Interviewer: The target is a cyclophilin TM1367-like domain-containing protein from a Gammaproteobacteria bacterium: MKTLILKIGPISLVAELLDTPTAKEILKHVPFTSSVNTWGDEVYFDTPINVSKETNAKDIVEAGELAFWVEGSCIAIGFGPTPISQGNEIRLAAKTNIWGQSLTDVKLLSKAKDGDPVSVEIYDDSVHSD

The starting antibody Fv, numbered sequentially along each chain, is: VH: EVQLVESGGGLVQPGGSLRLSCAASGFTISTYSMHWVRQAPGKGLEWVGALKTAGQAFYNSNLKSRFTISRDTSKNTVYLQMNSLRAEDTAVYYCARQDSSDGFRAFDYWGQGTLVTVSS VL: DIQMTQSPSSLSASVGDRVTITCRASESIVFFLSWYQQKPGKAPKLLIYNANNLQSGVPSRFSGSGSGTDFTLTISSLQPEDFATYYCKQSYSNLSTFGQGTKVEIK

Structure prediction before any mutation:
């Protein structure tokens, strides 16, 4: 099972990859860097990844789900309501491929700001035991 | 205080090459998607391409084999390299910044443009 | 590539007229549409983003509507400074596209 670390401004998320075509393609392109964009309680950022939309793509996500916006080639992470949400749902602007699950509390992303640096890297916990 | 200034336009012969520059001030160029848009005399706007914040470039399908977008973050400048120029490439070339914050995916700042003329 | 078709290509209008310009996308772009105004010899200026949001500093006589494939720019009471060419642009996909433009001329 592969894990990534997503360094998003002052926040680091440890991400578990699902067994999906999107996750496999993301893994081929790590490491990469990007820049934070926010939209309500959502962080998203550009990636070098291109994939097809998966049949189970969805626009309402659960906290901790890591999404991919195919048409914009962005990773998106919702952690609360966006400007188009009804009630407390996490509604993204488009249907997205779900490619991973955050093992870190995504509500910490409220501290990220537009323009903050992003890096996406392989997380290898075996070297951090010291 | 956000400003974009294009330069490098001029007269060039068919088959020639030209590199345009877009110098940015008032913001860090690597935190925005940067776009090139052209306009032939008397014609509409045509999107040329973009360099996204993750460093990937995207191009108008008709231009991608001849045009390359790059940036130099130390100079806060984006470039458009144009090769194998043709008469139909004659246009004013604009640099534009795309703001994506708060769901915003529109060109909020434009430069004044630089004229490229491809003629014998 | 997503094609954007504006209608009409040109129109003549008088000061005070209500002007409506339409933009149709060849496939759904959700709400990722922006409108730009361009005067002769000038760079374009953003008017509307995300289909219906007015850019800061743009007069309230401008408004946008629509979602999916069909979008409209409306000028409720045309002013002398509004004679210009108007463009829509989709930014849903990585390959942005402009409509062909609508020229608004003085009658």
């Amino acid at each position: 099972m592969k894990t990534l670390i997503l360094k998003i401004g002052p926040i680091s998320l440890v991400a578990e990859l699902l067994d999906t075509p999107t996750a496999k393609e993301i893994l081929k392109h790590v490491p990469f860097t990007s820049s934070v964009n926010t939209w309500g309680d959502e962080v998203y950022f550009d990636t070098p990844i291109n994939v097809s939309k998966e049949t189970n793509a969805k626009d309402i996500v659960e906290a901790g789900e890591l999404a991919f916006w195919v048409e914009g080639s962005c990773i998106a992470i919702g952690f609360g309501p966006t400007p188009i949400s009804q009630g407390n749902e996490i509604r993204l602007a488009a249907k997205t491929n779900i490619w991973g699950q955050s093992l870190t509390d995504v509500k910490l992303l409220s501290k990220a700001k537009d323009g903050d640096p992003v890096s996406v890297e392989i997380y290898d916990d075996s070297v951090h035991s010291d | 205080e956000v400003q974009l200034v294009e330069s490098g336009g001029g007269l060039v012969q068919p088959g020639g090459s030209l590199r345009l520059s877009c110098a940015a001030s008032g913001f860090t160029i690597s935190t925005y998607s940067m776009h090139w848009v052209r306009q032939a005399p008397g014609k509409g706007l045509e999107w040329v391409g973009a360099l996204k914040t993750a460093g990937q470039a995207f191009y108008n399908s008709n231009l991608k084999s001849r045009f390359t977008i790059s940036r130099d973050t130390s100079k806060n400048t984006v470039y458009l390299q144009m090769n194998s120029l043709r008469a139909e490439d004659t246009a004013v070339y604009y640099c534009a910044r795309q703001d994506s914050s708060d769901g915003f995916r529109a060109f909020d700042y434009w430069g004044q443009g630089t004229l490229v003329t491809v003629s014998s | 590539d997503i094609q954007m078709t504006q209608s009409p290509s040109s129109l003549s209008a008088s000061v005070g007229d209500r002007v409506t310009i339409t933009c149709r996308a060849s496939e759904s772009i959700v709400f990722f549409l922006s409108w730009y105004q361009q005067k002769p010899g000038k760079a374009p200026k953003l008017l509307i983003y995300n289909a219906n949001n007015l850019q800061s500093g743009v007069p309230s006589r401008f408004s946008g509507s629509g979602s999916g494939t069909d979008f409209t720019l409306t000028i409720s009471s045309l002013q002398p400074e509004d004679f210009a060419t108007y463009y829509c642009k989709q930014s849903y996909s990585n390959l942005s596209t402009f409509g062909q433009g609508t020229k608004v001329e003085i009658k």

Designer: All structures and binding effects here are computed and would need experiments to confirm them.

Interviewer: Round one pairs heavy alanine 54 to methionine with light serine 93 to lysine. Ala54 rests against target Asp46 and Thr47; Ser93 grazes target Glu71. Should these go into affinity maturation?

Designer: No, predicted binding falls sharply. Met54 adds target Pro48 and Lys93 stays peripheral, but heavy Thr53 loses hydrogen bonds to target Ser34 and Asp46. Crowding is plausible, though neither mutation is isolated.

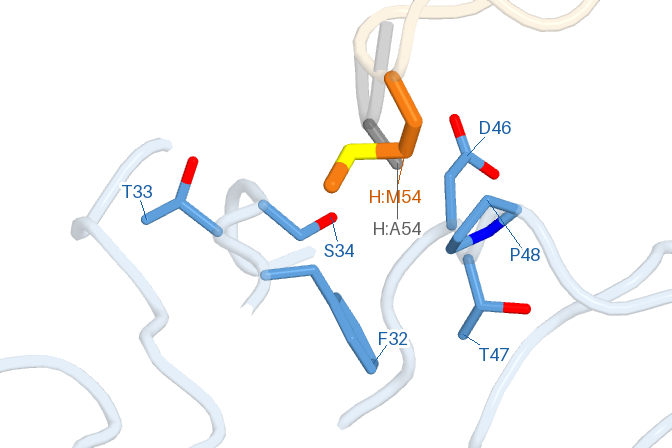
Heavy alanine 54 to methionine near target Asp46, Thr47 and Pro48, with the old side chain gray, the new orange and the target blue. Each close-up shows one of several predicted models, with close polar atoms joined by dashes; only those that persist from model to model count as bonds in the text.

Interviewer: Heavy Ser33 hydrogen-bonds to target Asp46. Does serine 33 to aspartate reduce binding?

Designer: No, predicted binding increases, making this the incumbent. Heavy Ala54 gains a backbone hydrogen bond to Asp46, and heavy Gln56 bonds to target Asn50. Yet Asp33 sits near a like charge and heavy Thr53 loses contacts, so the gain has no clear explanation.

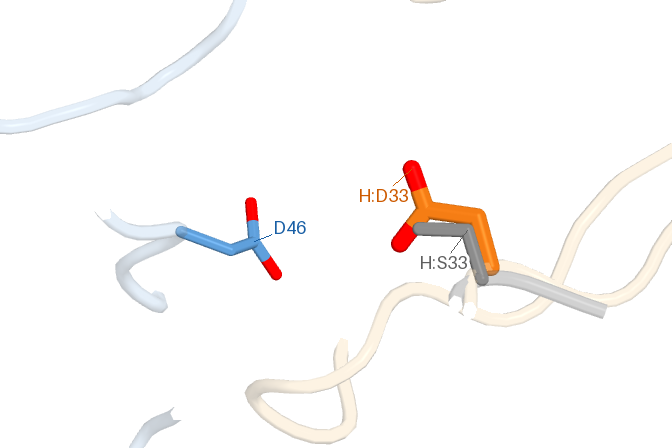
Heavy serine 33 to aspartate beside target Asp46.

Interviewer: Judge heavy threonine 31 to leucine, where Thr31 leans on target Ser35. Does binding drop?

Designer: It holds steady in the prediction. Leucine only brushes Ser35, suggesting this contact matters little. The incumbent stays.

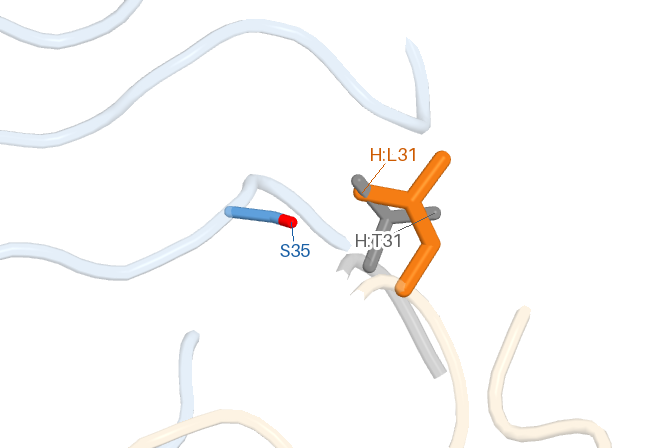
Heavy threonine 31 to leucine beside target Ser35.

Interviewer: Heavy Ser101 touches target Asp114, while heavy Phe104 has no stable contact. Verdict on serine 101 to leucine plus phenylalanine 104 to leucine?

Designer: Detrimental, by prediction. Leu101 still meets Asp114 and Leu104 stays unengaged, while heavy Ser100 trades its backbone hydrogen bond with target Tyr44 for a bond to target Asn37. Either mutation might disturb CDR-H3.

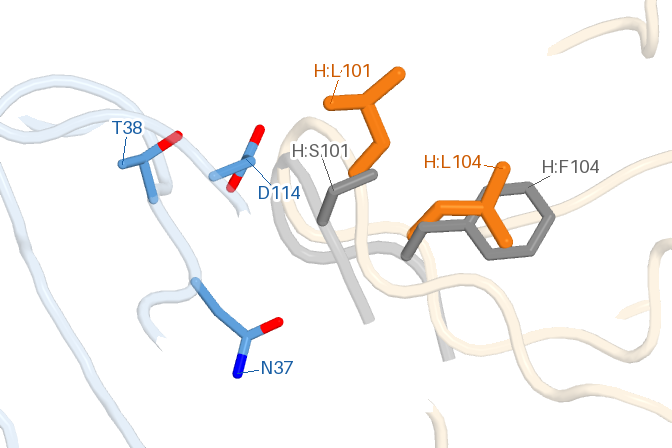
Heavy serine 101 to leucine and phenylalanine 104 to leucine, with target Asn37, Thr38 and Asp114.

Interviewer: Heavy Lys52 forms a salt bridge with target Asp46. Is binding diminished by lysine 52 to threonine?

Designer: Yes, predicted binding is greatly diminished, and no reliable pose emerges. Short, neutral threonine probably leaves Asp46 facing heavy Asp33 without a balancing charge.

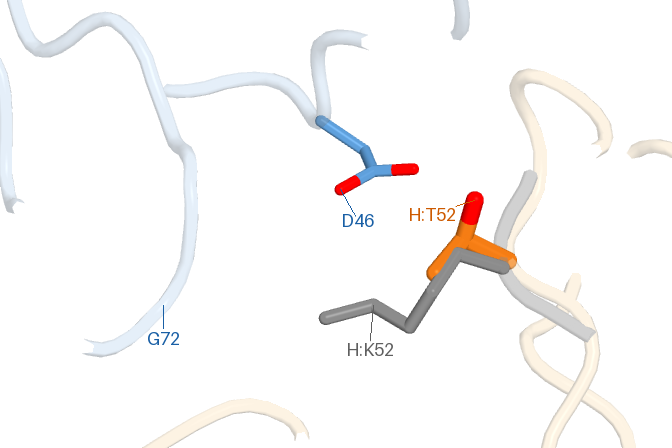
Heavy lysine 52 to threonine, overlaid on the earlier design's pose, with target Asp46 and Gly72.

Interviewer: Imagine the incumbent with only heavy glutamine 56 to tyrosine, where Gln56 hydrogen-bonds to target Asn50. How would affinity compare?

Designer: Predicted affinity is much higher, so this becomes the incumbent. Tyr56 lies across target Asp46, Thr47 and Pro48 and hydrogen-bonds to the target's Thr33 backbone, while heavy Ala54 shifts to target Ser34. A broad ring with a polar tip seems to suit this patch.

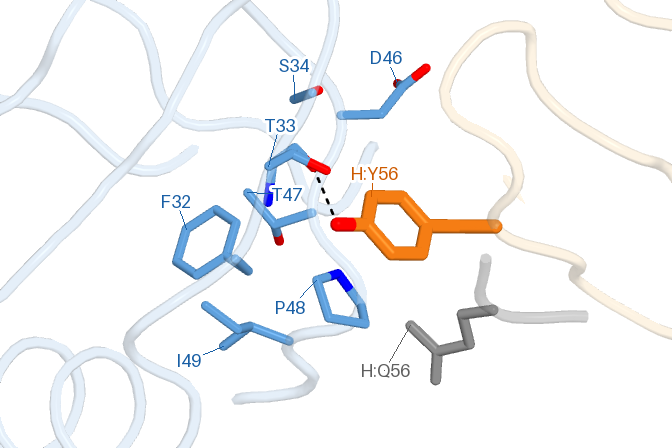
Heavy glutamine 56 to tyrosine among target Thr33, Asp46, Thr47 and Pro48.

Interviewer: Heavy Asp102 skims target Thr38 and Trp39. Light Tyr92 contacts target Trp69, Glu71 and Ala94, hydrogen-bonding to Glu71. Should aspartate 102 to asparagine with tyrosine 92 to valine go forward?

Designer: No, they badly undermine modelled binding. Asn102 gains backbone hydrogen bonds to Thr38 and Trp39, but Val92 hardly reaches the target. I suspect the missing ring, though the pairing prevents certainty.

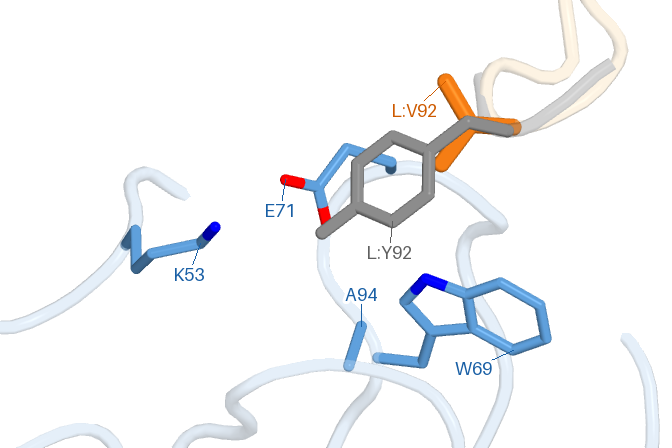
Light tyrosine 92 to valine near target Trp69, Glu71 and Ala94.

Interviewer: Light Phe32 sits against target Trp69 and Ala93. Does phenylalanine 32 to alanine reduce binding?

Designer: Yes, the prediction is weaker. Alanine keeps neither contact, presumably being too short to cover that hydrophobic surface.

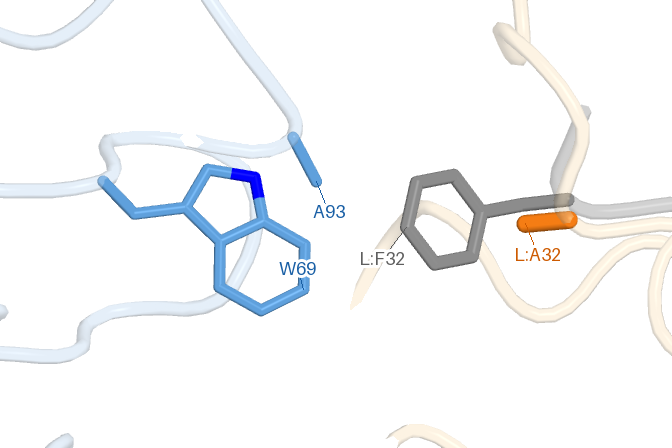
Light phenylalanine 32 to alanine near target Trp69 and Ala93.

Interviewer: Judge heavy tyrosine 56 to serine with heavy serine 100 to glutamate. Tyr56 spans target Asp46 to Pro48; Ser100 grazes target Asn37 and Tyr44. Does binding drop?

Designer: Yes, steeply, as modelled. Glu100 makes a backbone hydrogen bond to Tyr44, but Ser56 loses the bond to target Thr33 and most of the packing. That loss probably matters, although Glu100 may contribute.

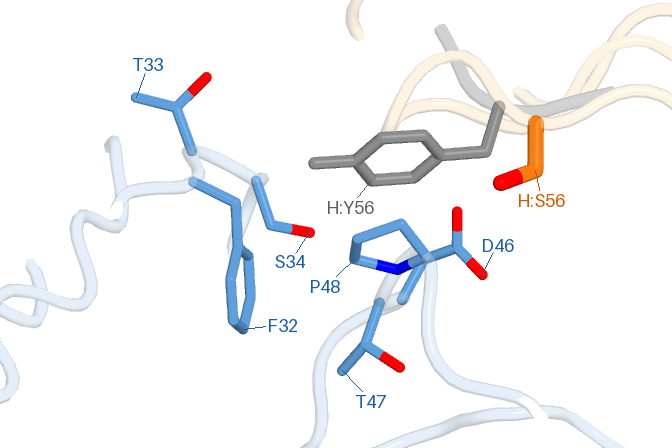
Heavy tyrosine 56 to serine near target Thr33, Asp46, Thr47 and Pro48.

Interviewer: Verdict on light tyrosine 92 to arginine, at the ring touching target Trp69, Glu71 and Ala94?

Designer: Strongly detrimental to predicted binding. Arginine forms a salt bridge with Glu71 but abandons Trp69 and Ala94, and light Phe32 also loses Trp69. Charge pairing apparently cannot replace that packing.

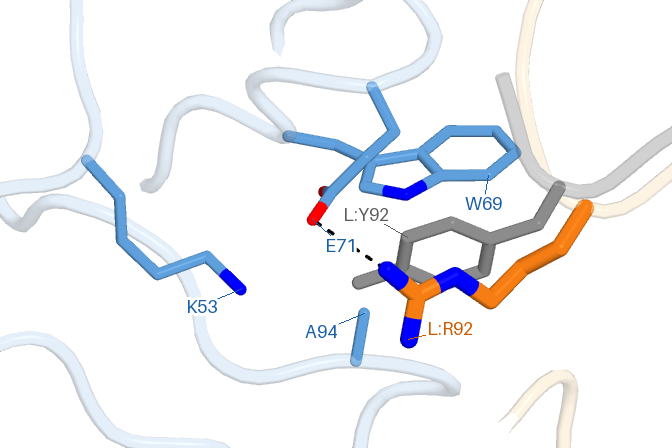
Light tyrosine 92 to arginine near target Trp69, Glu71 and Ala94.

Interviewer: Heavy Asp102 only skims target Thr38 and Trp39. Is binding diminished by aspartate 102 to glutamate?

Designer: No, computed binding is about the same. Glu102 approaches the like charge of target Asp114 without evident cost. We keep aspartate.

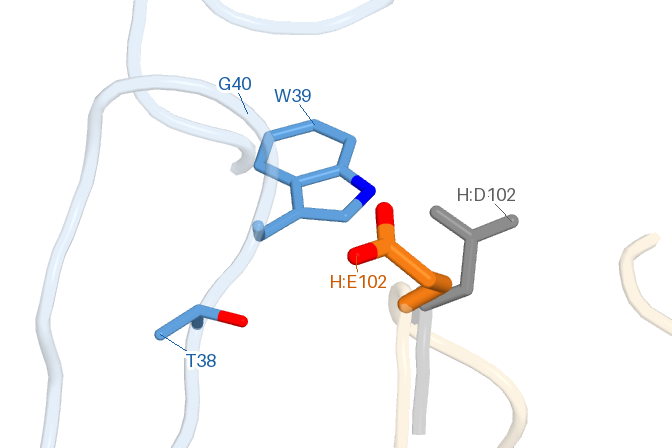
Heavy aspartate 102 to glutamate near target Thr38 and Trp39.

Interviewer: Imagine only heavy tyrosine 56 to arginine, replacing the ring over target Asp46 to Pro48. How would affinity compare?

Designer: Expected affinity is far lower. Arg56 touches target Pro48 and Asn50 but loses Asp46, Thr47 and the Thr33 hydrogen bond. Length alone seems a poor substitute for tyrosine's shape.

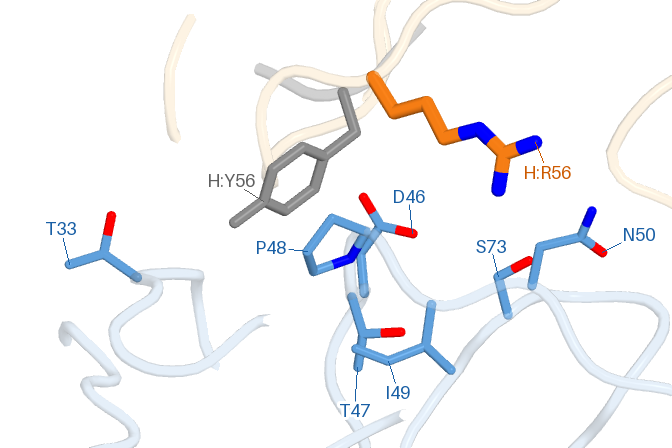
Heavy tyrosine 56 to arginine near target Thr33, Pro48 and Asn50.

Interviewer: Heavy Ala54 now rests on target Ser34. Should alanine 54 to tyrosine go forward?

Designer: No, predicted binding suffers heavily. Tyr54 contacts target Thr47 and Pro48 and bonds to the Thr47 backbone, while heavy Tyr56 loses Thr33, Asp46 and Thr47. The rings appear to compete, and the earlier methionine result also fits a preference for small residues here.

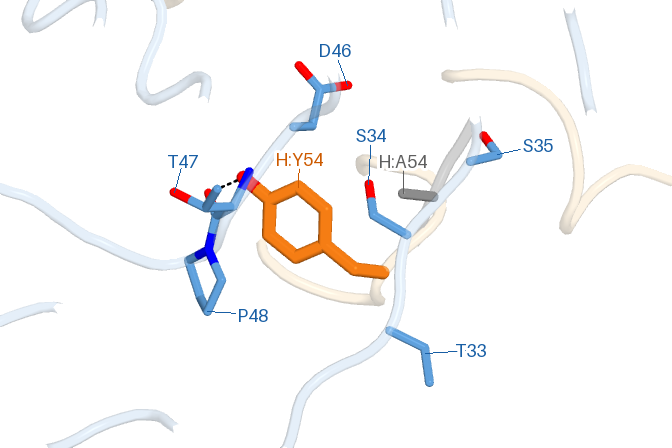
Heavy alanine 54 to tyrosine near target Ser34, Thr47 and Pro48.

Interviewer: Light Tyr92 hydrogen-bonds to target Glu71. Does tyrosine 92 to phenylalanine reduce binding?

Designer: No, modelled binding holds. Phenylalanine loses that bond but still covers target Trp69, Glu71 and Ala94, suggesting the hydroxyl is dispensable. The incumbent stays.

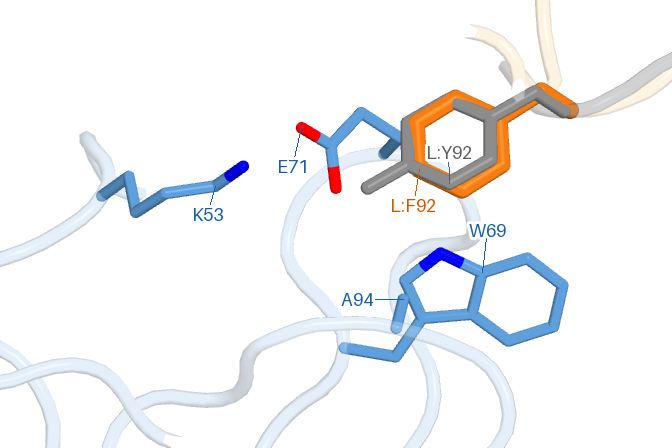
Light tyrosine 92 to phenylalanine near target Trp69, Glu71 and Ala94.

Interviewer: Judge light phenylalanine 32 to methionine, against target Trp69 and Ala93. Does binding drop?

Designer: No, the prediction is level, and we keep phenylalanine. Methionine preserves both contacts, so hydrophobic bulk seems sufficient without a ring.

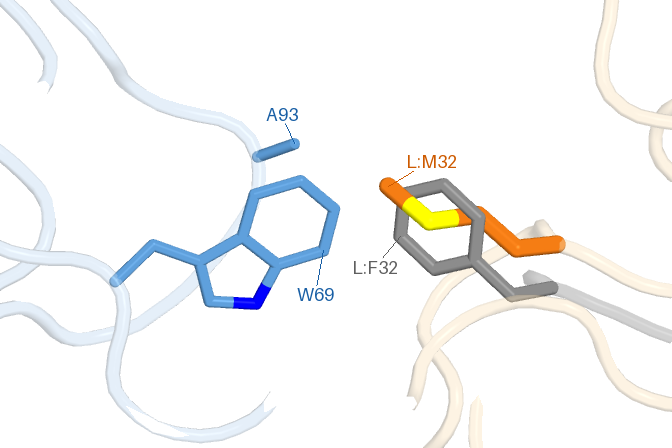
Light phenylalanine 32 to methionine near target Trp69 and Ala93.

Interviewer: Heavy Gly103 brushes target Trp39, and light Tyr92 contacts target Trp69, Glu71 and Ala94. Verdict on glycine 103 to leucine with tyrosine 92 to phenylalanine?

Designer: Beneficial, by prediction, and both are kept. Leu103 nestles against target Trp39, Tyr44 and Trp69, with a backbone hydrogen bond to Tyr44. Phe92 retains its packing and is neutral alone, so leucine filling this aromatic patch probably supplies the gain.

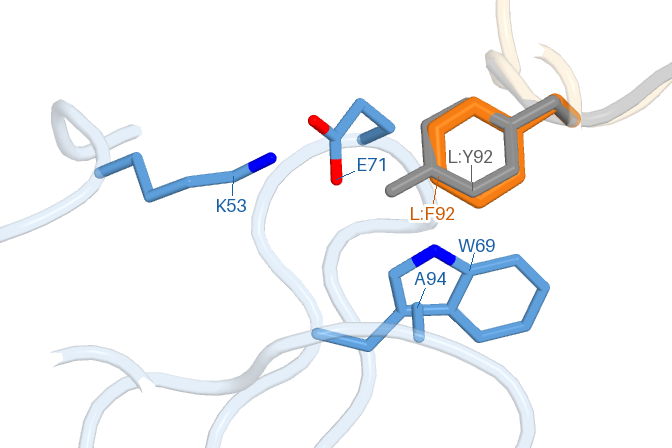
Light tyrosine 92 to phenylalanine with target Trp69, Glu71 and Ala94.

Interviewer: Which design is best overall?

Designer: This one, with heavy Asp33, Tyr56 and Leu103 and light Phe92. It has a confident modelled interface and far better predicted binding than the start: VH: EVQLVESGGGLVQPGGSLRLSCAASGFTISTYDMHWVRQAPGKGLEWVGALKTAGYAFYNSNLKSRFTISRDTSKNTVYLQMNSLRAEDTAVYYCARQDSSDLFRAFDYWGQGTLVTVSS VL: DIQMTQSPSSLSASVGDRVTITCRASESIVFFLSWYQQKPGKAPKLLIYNANNLQSGVPSRFSGSGSGTDFTLTISSLQPEDFATYYCKQSFSNLSTFGQGTKVEIK

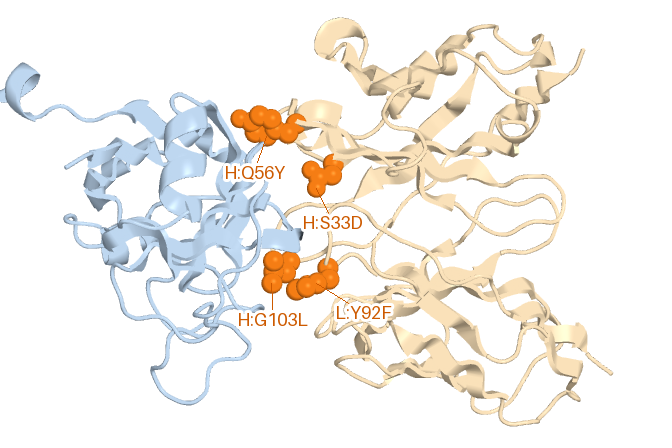
The final complex, target pale blue and binder pale orange, with side chains that differ from the start as orange spheres.

Interviewer: What does this target want from a binder?

Designer: The predictions favor hydrophobic coverage around target Trp69: leucine at heavy 103, an aromatic ring at light 92, and phenylalanine or methionine at light 32. Around target Asp46 to Pro48, they favor tyrosine at heavy 56, lysine at heavy 52 and a small residue at heavy 54, plus aspartate at heavy 33 for unclear reasons. Heavy 31 and 102 tolerate some change. They disfavor shrinking light 32, removing the heavy 52 lysine, crowding heavy 54, or trading the rings at heavy 56 and light 92 for arginine, even when a salt bridge results.